# Building a minibinder against the signature loop of a Pleomorphomonas tyrosine phosphatase

The residue to notice on this target is an arginine. It closes the signature loop of the protein tyrosine phosphatase, the loop that grips phosphate in this enzyme family. A lysine and a glutamine sit near the start of the same loop, and a patch rich in aromatic residues lies close by. A binder here has to deal with positive charge and greasy surface at once.

The target is a protein tyrosine phosphatase from Pleomorphomonas (possibly one domain of it), and the binder is a 69-residue minibinder. Every structure and every binding outcome below was computed by a structure-predicting model; none was measured.

Target sequence: MALLLIGLPIGGFAVYVYHDRNFHRVLAGELYRSGQMSDKDLAIHIRTHGIRSVLNLRGAQPKQSWYVSEVGVSQALGVRHYDLALSADLDLKPSQRDELLRIMSEAPRPLLIHCKQGADRTGLAAALYLRHGKQRSLKEAGKQLSIWYGHFPWLGSGTGAMDRSLAAAEYPDGPTPDVANP

Starting binder: QELTEEEAIAKFKEWLKRKGFPDGGLAAIEAKYLPADDEDPDPNEDLSDRQQRARMKAFAEFLQELAAQ

The arginine is the target's R121, and the lysine and glutamine are K116 and Q117. In the starting model, the binder's D42 and D49 form salt bridges in this region: D42 with R58 and K116, D49 with R121. Binder helix 1 and part of helix 3 cover the target's I147, W148, F152 and W154. Each variant below is built on the running best and compared with it.

## 1. D40N, E45R, F59I, L66F

This four-swap variant is predicted to be strongly damaging, so the starting design stays the running best. In that design, loop residue E45 packs on the target's K116 and hydrogen-bonds to Q117, while F59 on helix 3 covers F13, I147, W148 and F152. D40 only grazes R21, and L66 has no steady contact. The model finds no reliable placement for the variant, so there are no new contacts to compare. E45R puts positive charge where the partner is a lysine, and F59I gives up an aromatic ring; either could plausibly hurt, but the four swaps can't be separated.

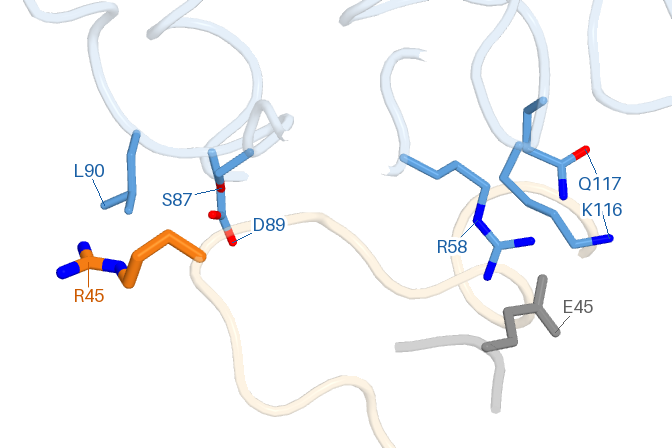
E45R, with the old side chain in gray, the new one in orange and target residues including R58, K116 and Q117 in blue, the variant laid onto the earlier design's pose. Only one of the repeated predictions is pictured each time, with dashes for its possible hydrogen bonds; only those that persist from model to model count as bonds in the text.

## 2. E5L, F12Y, L26E, R55K

Expect a much weaker binder from this combination; it is not carried forward. On helix 1, E5 packs on the target's S146 and I147 and hydrogen-bonds to the backbone of I147, and F12 packs on F152 and W154. On helix 2, L26 rests on S157, and on helix 3, R55 packs on F152 and L155. Once again the model gives no trustworthy pose. L26E places a charge where a greasy side chain had been, a possible cost, but the blame can't be assigned within the set.

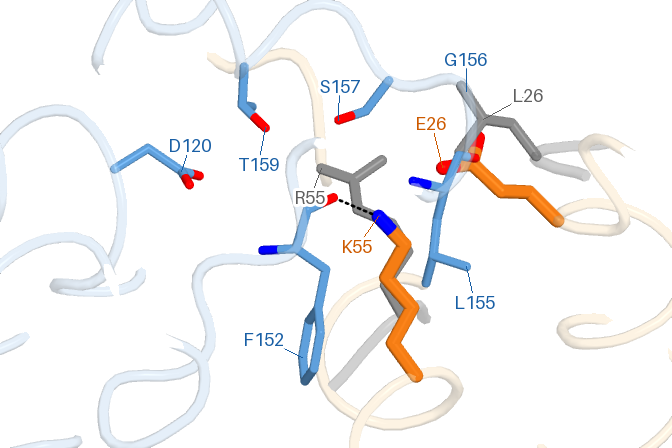
R55K and L26E, shown with target residues including F152, L155, G156 and S157.

## 3. E2V

This single swap near the binder's N-terminus is predicted to be tolerated, with no real change either way, and the running best stays as it was. E2 has no steady contact with the target, and neither does V2. Over on helix 3, M56 loses its packing on the target's Y18 and its backbone hydrogen bond there, yet the prediction hardly moves. The likely reading is that position 2 lies outside the working interface.

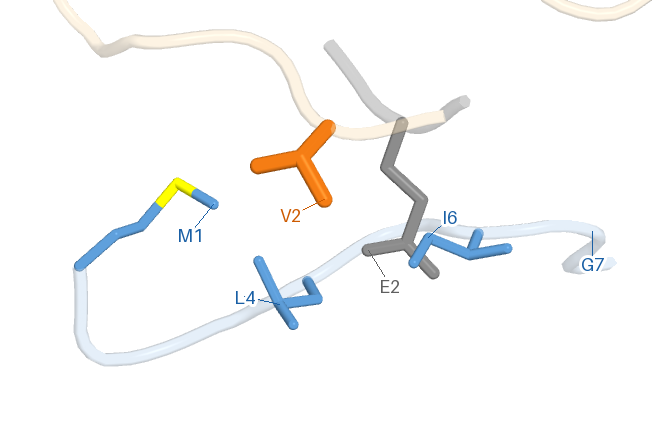
E2V, shown with target residues M1, L4, I6 and G7.

## 4. D40S

Swapping this loop aspartate for serine is also expected to leave binding about level, and it is not kept. D40 merely brushes the target's R21, and S40 has no steady contact, so little is lost locally. Elsewhere, I29 gains packing on L155 while M56 and K57 lose their backbone hydrogen bonds to Y18. With so light a contact at the start, the negative charge at position 40 probably contributes little in this pose.

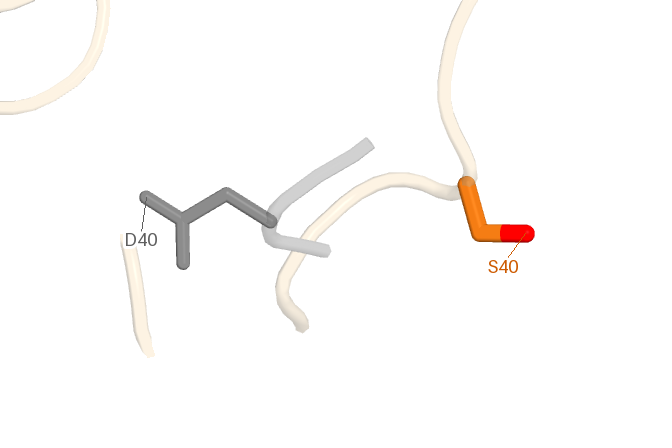
D40S, with the old binder laid onto the new pose and no target residue close enough to be drawn.

## 5. M56L, F59I

This helix 3 pair is predicted to be damaging, and the starting design remains the running best. M56 packs on the target's V17, Y18, Q117 and G150; L56 turns instead to F13, A14, Y18 and F152. F59 covers F13, I147, W148 and F152, while I59 keeps only F13 and F152. The whole pose shifts: D49 loses its salt bridge with R121 and its packing on K116, and F12 loses F152. D40 does gain a salt bridge with R58. The smaller, non-aromatic I59 may cover the patch less well, though M56L could share the blame.

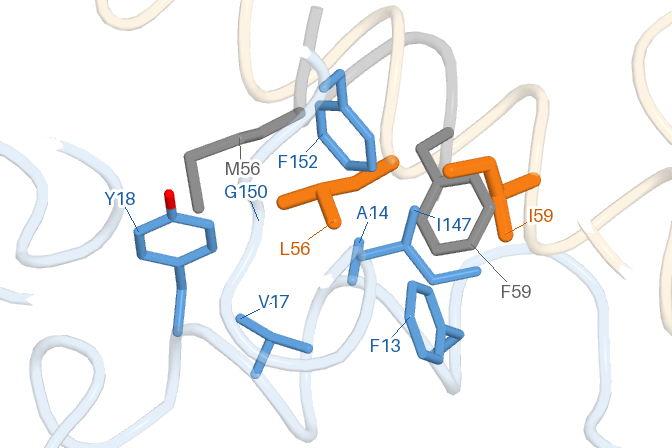
M56L and F59I, shown with target residues including F13, Y18, I147, G150 and F152.

## 6. P35G, R55K

Here the prediction is strongly advantageous, and both swaps are carried forward into a new running best. Position 35, in a loop, has no steady target contact before or after. On helix 3, K55 keeps the packing that R55 had on the target's F152 and L155, and adds hydrogen bonds to the backbone of F152 and to S157. I29 also gains packing on L155, while M56 loses its packing on Y18. The lysine's added polar contacts are a reasonable explanation, but P35G came along with it and may contribute in ways that contacts don't show.

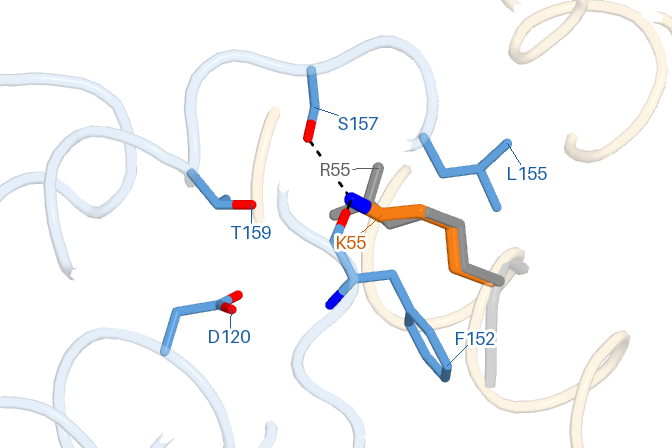
R55K, shown with target residues D120, F152, L155, S157 and T159.

## 7. K13R, R53T

This pair is expected to make a weaker binder, so neither swap is kept. On helix 1, R13 packs on the target's W154 just as K13 did. On helix 3, R53 packs on Q117 with its positive charge close to K116; T53 removes that like charge and hydrogen-bonds to Q117 instead. K55 even gains a hydrogen bond to the backbone of L155. On paper this looks like an improvement, and the contacts don't explain the drop.

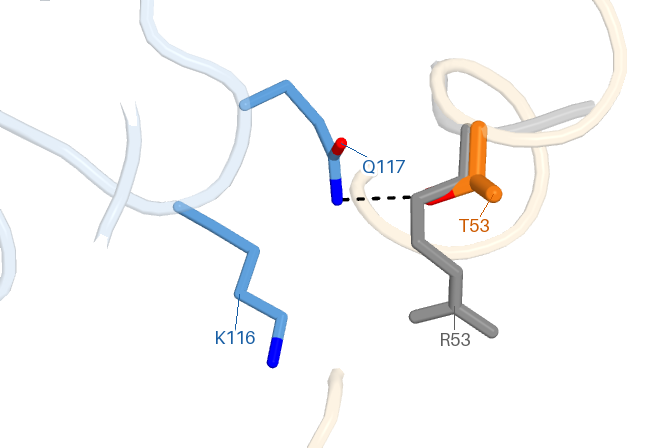
R53T, shown with target residues K116 and Q117.

## 8. Q52T

A single swap on helix 3, this one is predicted to be advantageous, and T52 joins the running best. Q52 packs on the target's Q117 and hydrogen-bonds to the backbone of G150. T52 keeps the packing on Q117 but hydrogen-bonds to D120. Around it, D42 gains packing on K116, and K55 gains a hydrogen bond to the backbone of L155. Because the swap stands alone, the gain belongs to it; a compact hydroxyl side chain probably suits this spot beside the signature loop.

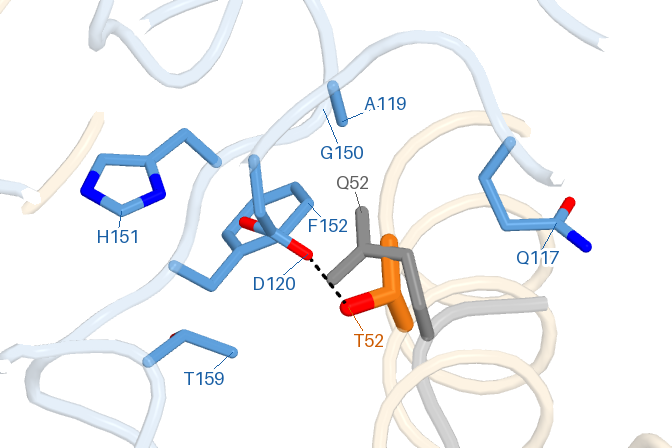
Q52T, shown with target residues including Q117, D120 and G150.

## 9. Q64A

Near the end of helix 3, this swap is predicted to be tolerated, and the running best is unchanged. Q64 just touches the target's I10, and A64 makes no steady contact. Losing a long polar side chain costs nothing visible, probably because it was doing little at the interface.

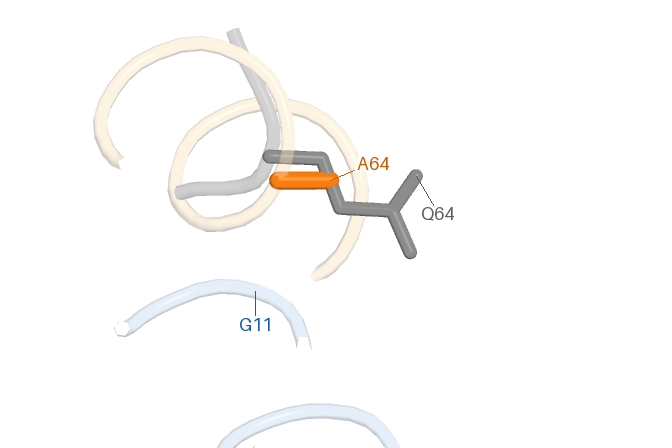
Q64A, shown with target residue G11.

## 10. F12A, L26K

The model expects this pair to bind far more weakly, and it is dropped. On helix 1, F12 packs on the target's F152 and W154, whereas A12 keeps only W154. On helix 2, L26 packs on G156 and S157, whereas K26 packs on G156 alone and hydrogen-bonds to its backbone. The loss of a large aromatic side chain from an aromatic patch is a likely cause, but L26K can't be cleared.

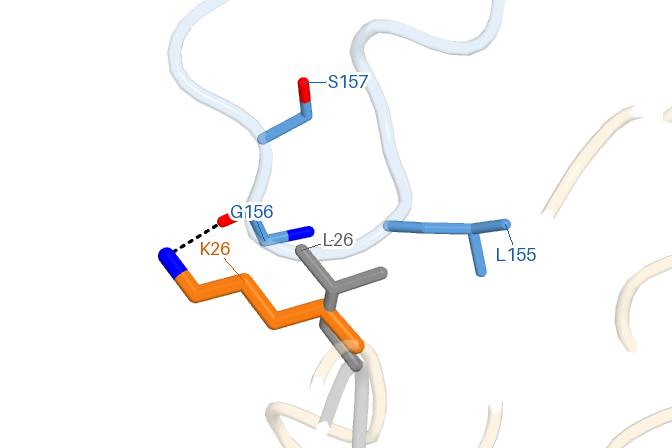
L26K, shown with target residues L155, G156 and S157.

## 11. A10P, P41A, D46S, Q64A

Taken together, these four swaps are predicted to be advantageous, and all of them enter the running best. A10 on helix 1 and P41 in a loop have no steady target contact, and their replacements have none either. Loop residue D46 gives up a salt bridge with the target's R121 when it becomes S46. Position 64 still only grazes I10. Elsewhere, L3 gains packing on W148, N44 moves its hydrogen bond from Q64 to Q61, and D42 loses its packing on K116. Q64A was neutral alone, so the gain probably comes from the other three swaps, but the contacts don't say which.

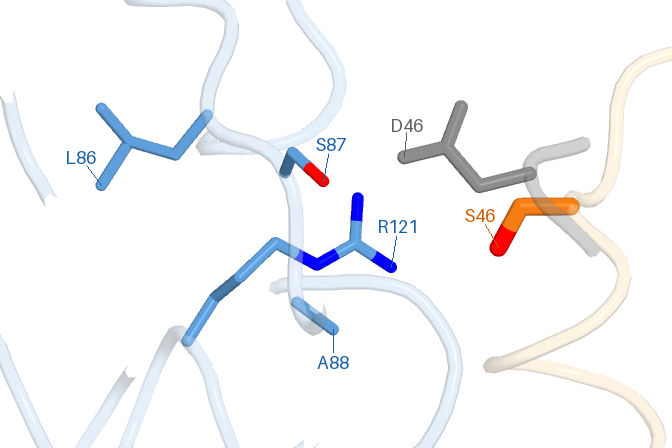
D46S, shown with target residues L86, S87, A88 and R121.

## 12. A64V

Putting valine at position 64 is another swap predicted to be tolerated, with no gain to carry forward. A64 and V64 both touch the target's I10 only lightly. The extra bulk finds no new contact, which fits a position at the margin of the interface.

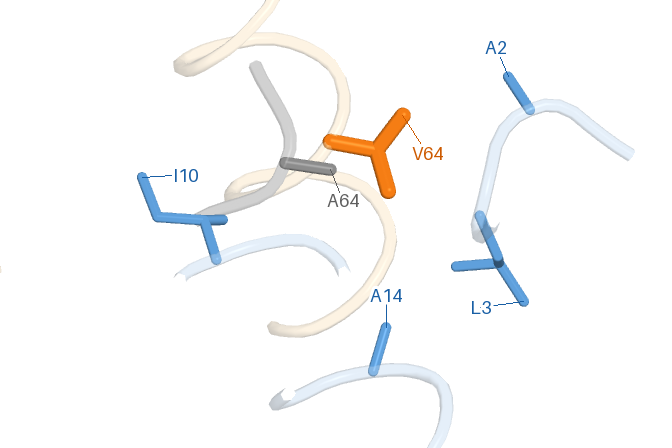
A64V, shown with target residues A2, L3, I10 and A14.

## 13. E5R, E39N

This variant is expected to be a weaker binder, and the running best stands. On helix 1, E5 packs on the target's S146 and I147 and hydrogen-bonds to the backbone of I147. R5 loses that hydrogen bond and only skims I147 and W148, and nearby A8 loses its packing on W148. E39, in a loop, has no steady contact before or after the swap. The lost contacts at position 5 are the likelier cause, though the pair was not split.

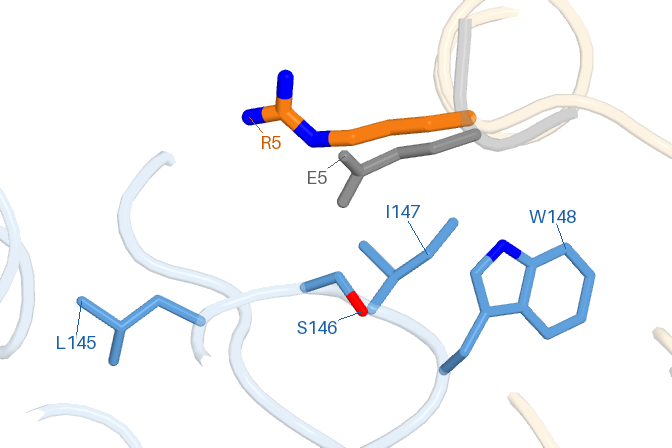
E5R, shown with target residues L145, S146, I147 and W148.

## 14. G24Y, I29F, D40I, T52Y

Strongly damaging is the prediction for this set, and none of it is kept. D40 now has a salt bridge with the target's R21 and a backbone hydrogen bond to K116; I40 has no steady contact. D42 also loses its salt bridges with R58 and K116. On helix 3, Y52 packs on Q117 and G150 but lacks the hydrogen bond T52 made to D120. F29 packs on L155, which I29 only grazed, while Y24 loses G24's light touch on G156. The loss of charge pairing is a plausible reason, but four swaps are tangled together here.

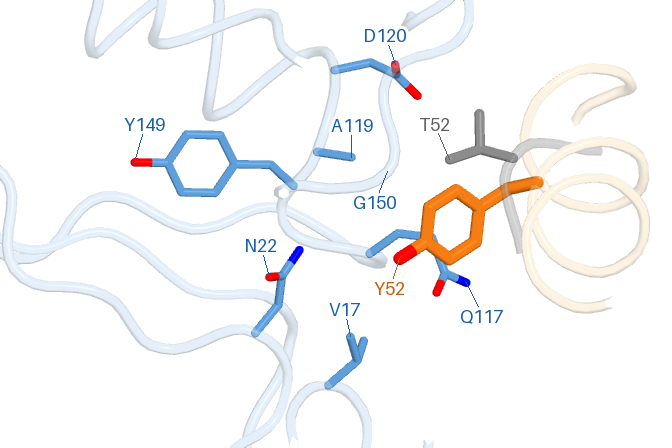
T52Y, shown with target residues including Q117, D120, Y149 and G150.

## 15. G24L, A64L

Both swaps add a greasy side chain, and the pair is predicted to be tolerated, leaving the running best in place. G24, near the start of helix 2, grazes the target's G156; L24 has no steady contact. On helix 3, L64 packs on G11, where A64 only brushed I10. N44 also gains a backbone hydrogen bond to R58. These small additions probably lie too far from the main contacts to matter much.

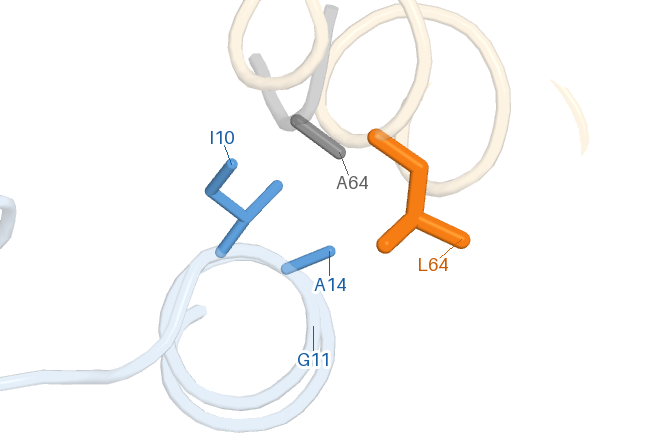
A64L, shown with target residues I10, G11 and A14.

## The overall best

The best design is the one from variant 11. It carries A10P, P35G, P41A, D46S, Q52T, R55K and Q64A, and is expected to be a far stronger binder than the starting design.

Final binder: QELTEEEAIPKFKEWLKRKGFPDGGLAAIEAKYLGADDEDADPNESLSDRQTRAKMKAFAEFLAELAAQ

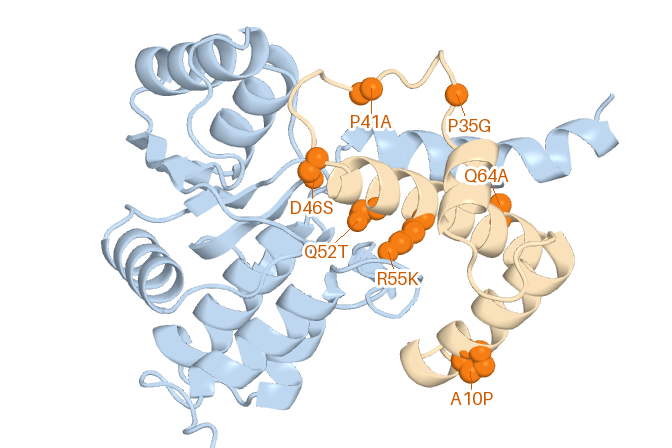
The whole final complex, with the target in pale blue, the binder in pale orange and the side chains that differ from the start as orange spheres.

## What this target wants from a binder

The predictions favor acidic side chains facing the target's positive charge. In the final model, D42 pairs with R58 and K116, D49 with R121, and D40 with R21. Not every acid is needed: D40S is tolerated in the early pose, and D46S belongs to a winning set despite losing a salt bridge with R121.

They also favor keeping aromatic side chains at binder positions 12 and 59, against the target's W154, F152, W148 and I147. F12A, F12Y and F59I appear only in losing variants, always with other swaps, so the case is strong but not isolated. Position 26 looks best greasy, beside G156 and S157, since both charged replacements sit in losing sets. Position 5 seems to want its glutamate, with the same caution.

Around the signature loop, a small hydroxyl side chain at position 52 is the clearest single gain, and tyrosine there appears only in a losing set. Lysine at position 55 looks well suited to F152, L155 and S157, although it arrived with P35G. R53 is best left alone for now, because its replacement came in a losing pair that the contacts don't explain.

Positions 2 and 64 tolerate change and offer little predicted return. The main things to avoid are trimming the aromatic contacts, putting charge at position 26, and changing several contact residues at once, which also hides the cause of any loss.